Student: A tyrosine sits on a helix of our target, a nucleotidyltransferase domain-containing protein from Mesorhizobium sp., and the VL of an antibody Fv rests against it.

The target is: MKSRSLLQAAGVFEMIFACRVAGICSDWYVFGSVARGAQLPSDIDILCIVQKPGDVSAVYRASEVHLLRAPIHLRILSVENEASLNFIKRCSAVPLL

The starting Fv is: VH: QVQLQQSGAELVRAGSSVKMSCKASGYTSLLAAFNWVKQRPGQGLEWIGYIKTAHGYASYNEKFKGKTTLTVDRSSSTAYMQLRSLTSEDAAVYFCARQYVARPGGIPILGISWGQGTTLTVSS VL: DIQMTQTTSSLSASLGDRVTISCRASQDVYDVLNWYQQKPDGTVKLLIYYASELHSGVPSRFSGSGSGTDYSLTISNLEHEDIATYFCQQTIQSPKTFGGGTKLEIK

Tutor: That is Tyr60. Numbering runs sequentially along each chain; antibody residues are marked VH or VL, and unmarked ones are the target's. Every structure and binding change here is computed rather than measured. Each trial is compared with the best design so far, the reference.

Student: VL Thr91 only grazes Tyr60. Is VL Thr91Arg an upgrade on the starting design?

Tutor: Yes, a predicted upgrade, and it becomes the reference. The arginine also just grazes Tyr60, and VH Val101 loses contact with Glu64, so the contacts don't explain the gain.

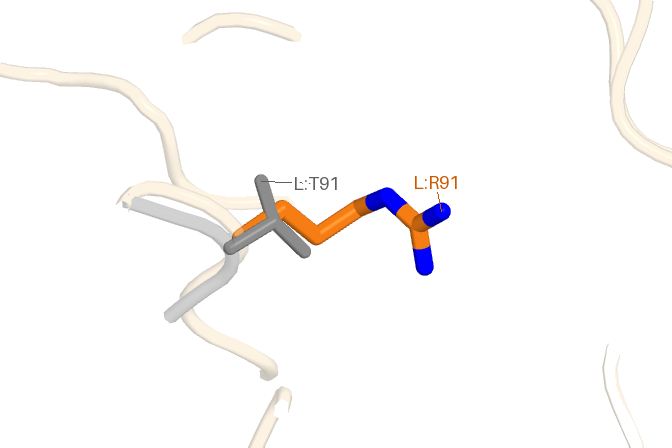
VL Thr91Arg, with the old side chain gray and the new one orange; target residues, blue in these close-ups, are too distant to appear. These views use one predicted model apiece and draw its polar contacts as dashes; the text goes by what most predictions agree on, which may be fewer bonds.

Student: VH Leu31 lies against Leu68 and Arg69, while VH Gln99 hydrogen-bonds to Glu64 and VH Leu110 rests on it. With VH Leu31Gln/Gln99Arg/Leu110Phe, is binding predicted to drop?

Tutor: Yes, it is. VH Arg99 forms a salt bridge with Glu64 and VH Phe110 keeps its contact, but VH Gln31 touches only Leu68. A new charge pair may not repay the cost of shedding water, though no edit can be blamed individually.

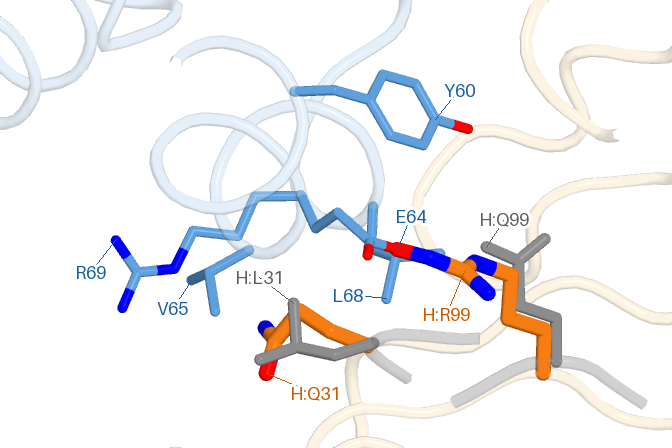
VH Leu31Gln/Gln99Arg near Glu64, Leu68 and Arg69.

Student: VH Val101 touches Leu68, VL Glu53 pairs with Arg61, and VL Ile92 brushes Val56. Does VH Val101Ala with VL Glu53Asp/Ile92Tyr bind less or more avidly?

Tutor: More avidly, by prediction, so all three edits enter the reference. VL Tyr92 packs against Val56 and Tyr60, bonds to Tyr60 through its own backbone, and hydrogen-bonds to the backbone of Ile76. VL Asp53 keeps the salt bridge, and VH Ala101 sits against Glu64 and Val65, although VH Gln99 loses its bond. A ring that covers the helix with a hydroxyl that reaches the strand is a plausible contributor, but the credit is shared.

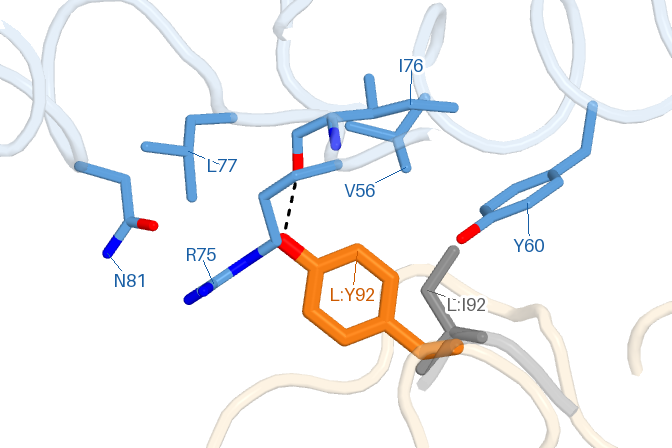
VL Ile92Tyr among Val56, Tyr60 and Ile76.

Student: VH Lys52 bonds to the backbone of Leu67, Ala70 and Ile72. VH Tyr57 bonds to Asp43 and covers Pro71, and VH Ala101 meets Glu64 and Val65. Does VH Lys52Met/Tyr57Arg/Ala101Trp stick better?

Tutor: No, predicted binding is far worse. VH Met52 lies against Leu67 and Leu68 without those hydrogen bonds, VH Arg57 trades Asp43 for Ser42, and VH Trp101 keeps only Val65. Backbone carbonyls at a helix end welcome lysine's charged amine, so its loss is a likely cost.

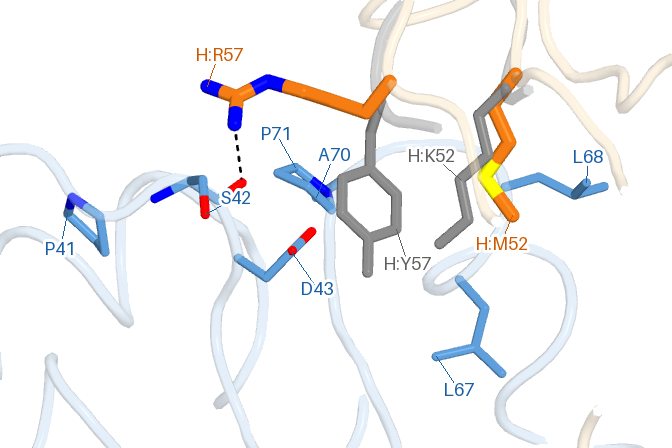
VH Lys52Met/Tyr57Arg near Ser42, Asp43, Leu67, Ala70 and Pro71.

Student: Suppose VH Tyr57Val alone replaces that ring on Asp43 and Pro71. Is the binder poorer?

Tutor: No, it is predicted to be about as good, and the reference stays. Valine keeps Pro71 and gives up Asp43, suggesting that this hydrogen bond adds little.

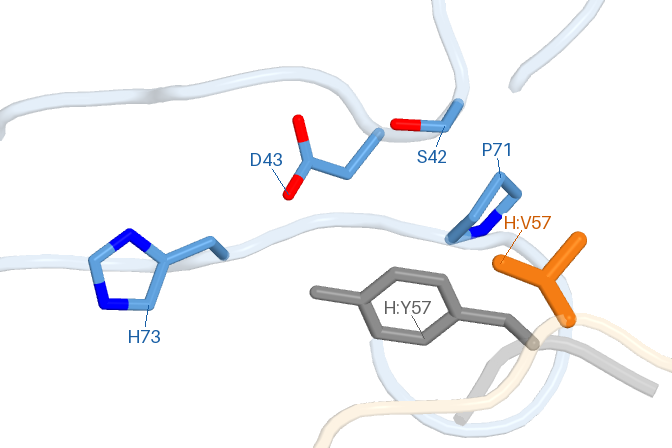
VH Tyr57Val beside Asp43 and Pro71.

Student: VH His55 bonds to the Arg69 backbone and rests on Ala70 and Pro71. VH Arg103 touches Val65, and VL Tyr92 spans Val56, Tyr60 and Ile76. How would VH His55Asn/Arg103Phe with VL Tyr92Trp change engagement?

Tutor: It greatly weakens the modelled engagement. VH Asn55 only skims its neighbors, and VH Phe103 keeps Val65. VL Trp92 holds Tyr60 but loses Val56 and Ile76, perhaps because it is bulkier and lacks the hydroxyl.

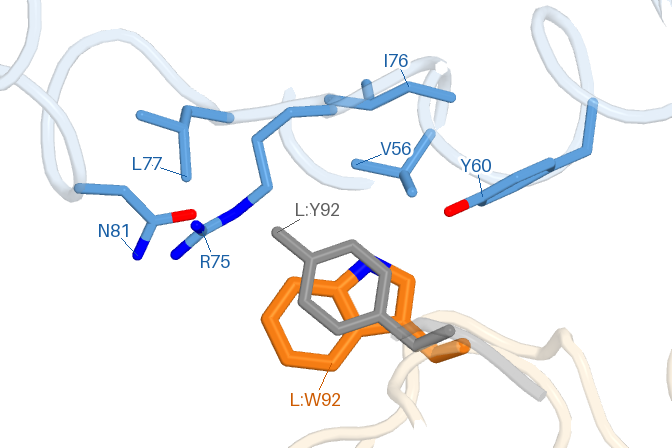
VL Tyr92Trp near Val56, Tyr60 and Ile76.

Student: Again from VH Lys52 on the target backbone, VH Arg103 on Val65 and VL Tyr92 reaching Ile76, is VH Lys52Asn/Arg103Trp with VL Tyr92Phe an upgrade?

Tutor: No, a large predicted downgrade. VH Asn52 bonds only to the Leu68 backbone, and VH Trp103 finds no lasting contact. VL Phe92 keeps Val56 and Tyr60 but cannot bond to Ile76. The lost backbone bonds on both chains are plausible causes that this trial cannot separate.

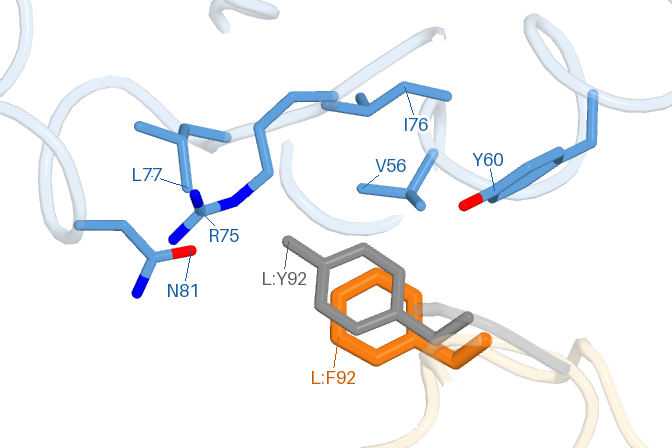
VL Tyr92Phe beside Val56, Tyr60 and Ile76.

Student: VL Tyr50 lies across Ser57, Tyr60 and Arg61 and bonds to Glu64. VH Tyr57 meets Asp43 and Pro71, and VH Ala101 meets Glu64 and Val65. Assume VH Tyr57Met/Ala101Ile with VL Tyr50Trp. Does binding drop?

Tutor: Yes, it is predicted to drop sharply. VH Met57 keeps Pro71 and VH Ile101 adds Leu68, but VH Leu110 leaves Glu64. VL Trp50 touches only Arg61 and Glu64, without the hydrogen bond. Tyrosine may fit this helix face better, though crowding at VH 101 could also matter.

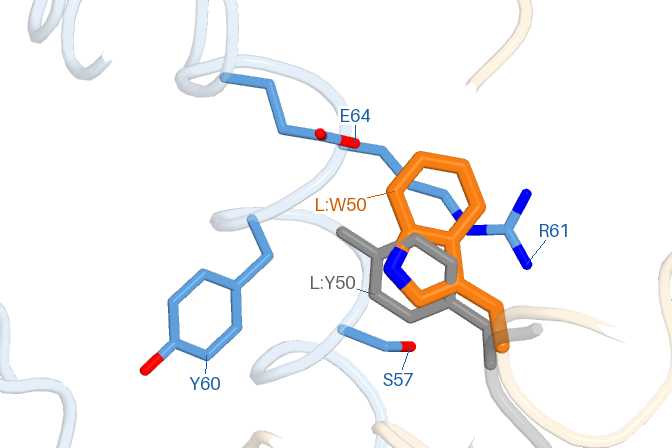
VL Tyr50Trp with Ser57, Tyr60, Arg61 and Glu64.

Student: VH Leu30 and VH Pro108 have no stable target contacts, and VH His55 meets Arg69, Ala70 and Pro71. Is VH Leu30Asp/His55Asn/Pro108Leu a less or more avid binder?

Tutor: More avid in the predictions, and all three edits are carried forward. VH Leu108 reaches Val65, VH Asn55 keeps the bond to the Arg69 backbone, and VH Asp30 grazes Leu68. VH Leu31 slips off Leu68, and VH Ala101 off Glu64. The new hydrophobic contact may help, but it isn't isolated. VH His55Asn has now appeared in both a loss and a gain, which shows how little a group says about one member.

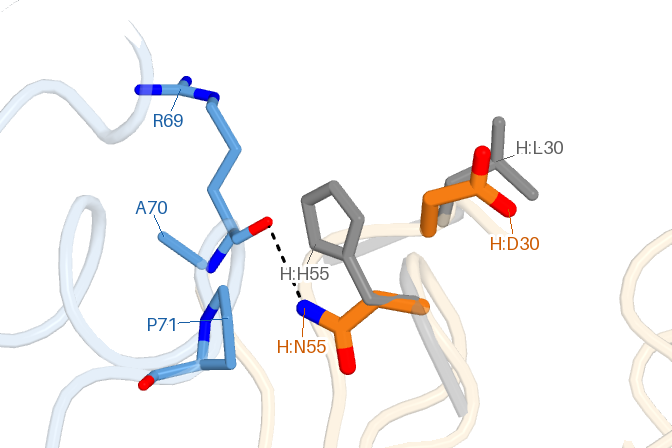
VH Leu30Asp/His55Asn near Arg69, Ala70 and Pro71.

Student: VH Thr28 and VH Ala58 make no lasting contact, while VH Tyr57 holds Asp43 and Pro71. Does VH Thr28Leu/Tyr57Val/Ala58Thr improve the grip?

Tutor: No, predicted binding stays roughly where it was. VH Val57 touches Pro71 and His73, the VH Thr58 backbone bonds to His73, and VH Leu28 remains unengaged. Extra contact along this strand seems to buy little.

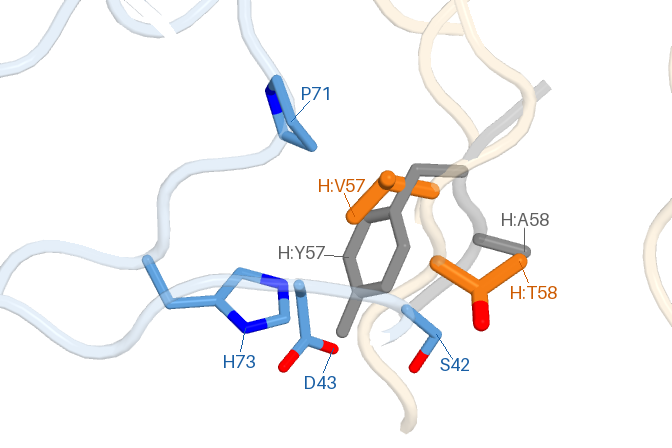
VH Tyr57Val/Ala58Thr near Asp43, Pro71 and His73.

Student: VH Leu31 rests on Arg69, VH Ala102 has no regular partner, and VL Val32 meets Ser57 and Tyr60. Would VH Leu31Ala/Ala102Tyr with VL Val32Ile make a poorer binder?

Tutor: No, about as good by prediction, so nothing is kept. VH Ala31 touches Val65 and Arg69, VH Tyr102 brushes Val65, and VL Ile32 keeps the same partners. VH Leu108 shifts from Val65 to Arg61 as VH Ala101 settles on Glu64 and Val65, so the contacts may simply be redistributed.

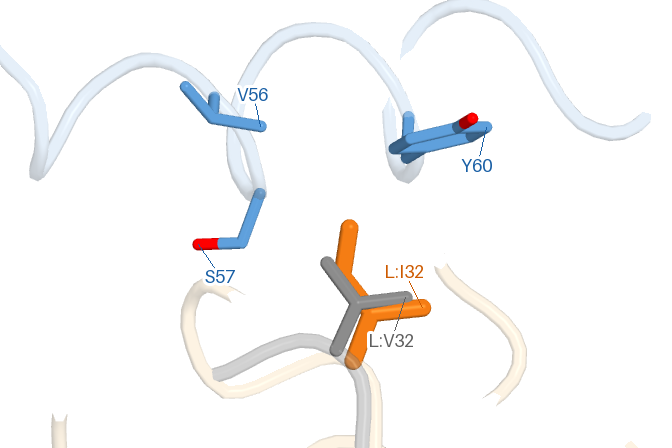
VL Val32Ile beside Val56, Ser57 and Tyr60.

Student: VL Asp31 just skims Ser57. How does VL Asp31Ser change engagement?

Tutor: Predicted engagement is essentially unchanged. Serine makes no consistent contact, and so faint a touch probably had little to lose.

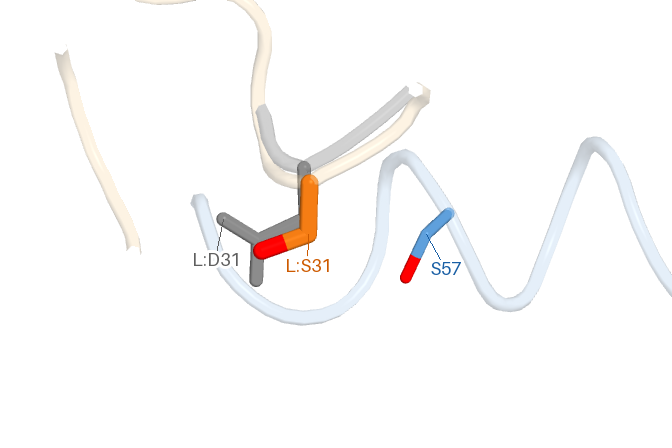
VL Asp31Ser near Ser57.

Student: VH Gln99 bonds to Glu64 in this reference, and VH Tyr100 grazes Leu68. VL Tyr50 also bonds to Glu64 while covering Ser57, Tyr60 and Arg61. Is VH Gln99Pro/Tyr100Lys with VL Tyr50Gln an upgrade?

Tutor: No, a large predicted downgrade, with the complex too uncertain for its contacts to be read. Proline could distort CDR-H3, and glutamine lacks the ring that covers the helix, but both explanations are conjecture.

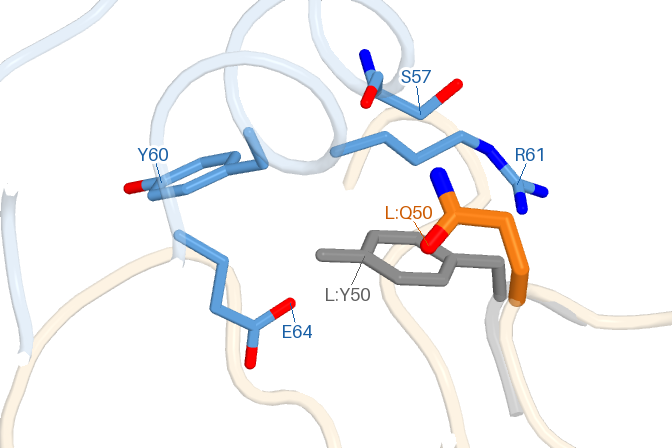
VL Tyr50Gln laid onto the reference's pose, with Ser57, Tyr60, Arg61 and Glu64.

Student: VH Leu31 is on Arg69, VH Tyr57 on Asp43 and Pro71, and VL Val32 on Ser57 and Tyr60. Does binding fall with VH Leu31Ala/Tyr57Val and VL Val32Ile?

Tutor: No, it is predicted to stay level. VH Ala31 touches only lightly, VH Val57 keeps Pro71, and VL Ile32 keeps both partners. VH Ala101 takes over Val65 from VH Leu108. The larger VH side chains appear dispensable.

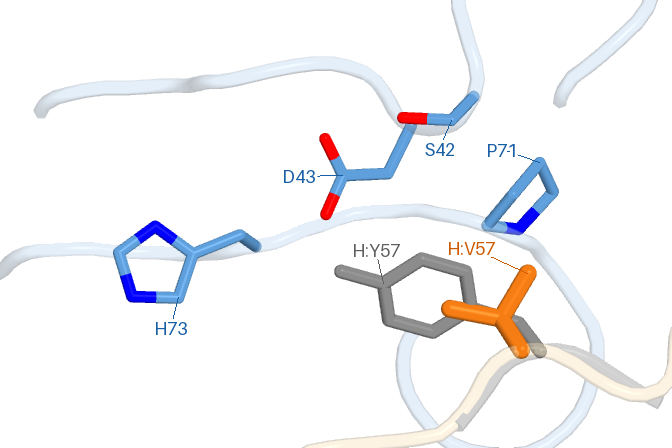
VH Tyr57Val near Asp43, Pro71 and His73.

Student: And VL Val32Ile alone, where valine meets Ser57 and Tyr60: less or more avid?

Tutor: About equally avid, as modelled. Isoleucine touches the same residues, while VH Ala54 loses Arg69. The extra carbon seems tolerated without adding anything useful.

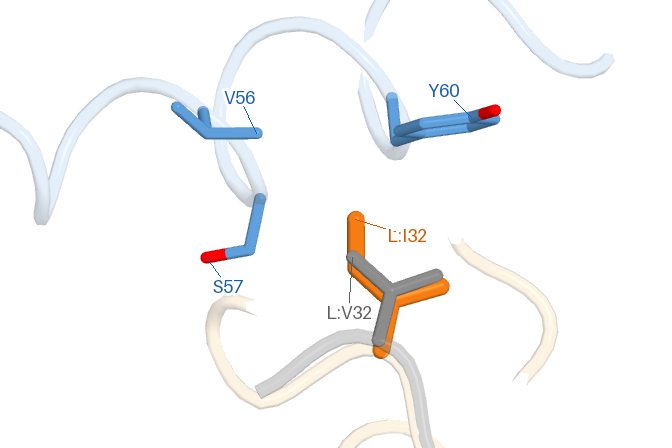
VL Val32Ile against Ser57 and Tyr60.

Student: VH Arg103 now has no settled contact. Does VH Arg103Phe make the Fv stick better?

Tutor: No, computed binding holds about steady, with the ring just brushing Val65. That casts more suspicion on VL Tyr92Trp in the earlier large loss containing this edit, although the reference has since changed.

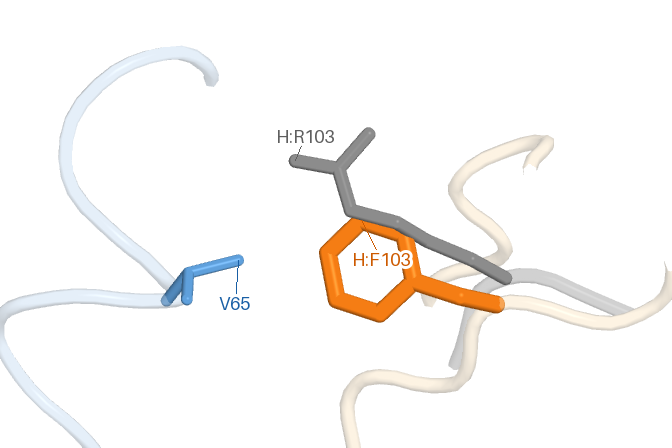
VH Arg103Phe near Val65.

Student: VH Leu31 meets Arg69, VH Tyr57 meets Asp43 and Pro71, and VL Gln93 skims Arg75. Suppose VH Leu31Ala/Tyr57Ala with VL Gln93Asp. Is the binder poorer?

Tutor: No, it is expected to be about as good, and the reference stands. VH Ala31 touches lightly, and even VH Ala57 reaches Pro71. VL Asp93 only skims Arg75, so the opposite charges apparently sit too loosely to help.

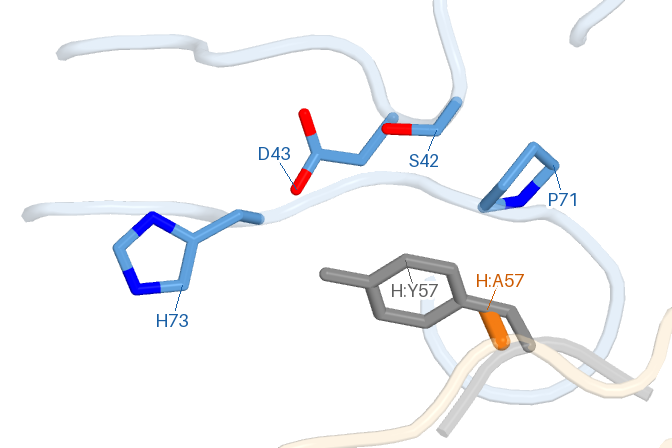
VH Tyr57Ala beside Asp43 and Pro71.

Student: Which design is best overall?

Tutor: The one carrying VH Leu30Asp/His55Asn/Val101Ala/Pro108Leu and VL Glu53Asp/Thr91Arg/Ile92Tyr. It is predicted to bind far better than the start, with a confidently modelled interface.

Its sequence is: VH: QVQLQQSGAELVRAGSSVKMSCKASGYTSDLAAFNWVKQRPGQGLEWIGYIKTANGYASYNEKFKGKTTLTVDRSSSTAYMQLRSLTSEDAAVYFCARQYAARPGGILILGISWGQGTTLTVSS VL: DIQMTQTTSSLSASLGDRVTISCRASQDVYDVLNWYQQKPDGTVKLLIYYASDLHSGVPSRFSGSGSGTDYSLTISNLEHEDIATYFCQQRYQSPKTFGGGTKLEIK

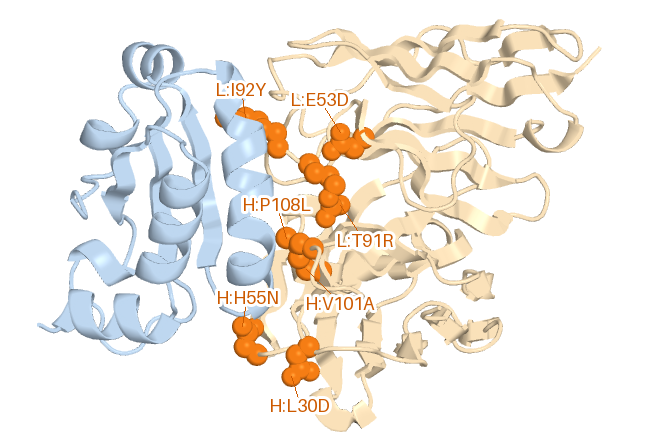
The final complex, with the target pale blue, the binder pale orange and the side chains that differ from the start as orange spheres.

Student: So what does this target want from a binder?

Tutor: The predictions favor tyrosines at VL 50 and VL 92, with their rings against the Tyr60 helix and their hydroxyls available to Glu64 and the Ile76 backbone. They favor lysine at VH 52, facing the backbone of Leu67, Ala70 and Ile72. Every variant replacing one of these does far worse, though always with other edits present.

Around them, the favored design has an acid at VL 53 for Arg61, valine or isoleucine at VL 32, a hydrogen-bonding side chain at VH 55, leucine at VH 108 near Val65, and arginine at VL 91, whose benefit is unexplained. VH 57 accepts small residues, and VH 31, VH 103 and VL 31 also look tolerant.

The predictions argue against giving up those tyrosine and lysine hydrogen bonds for more hydrophobic side chains and, less certainly, against bulk at VH 101 or replacing the glutamine at VH 99.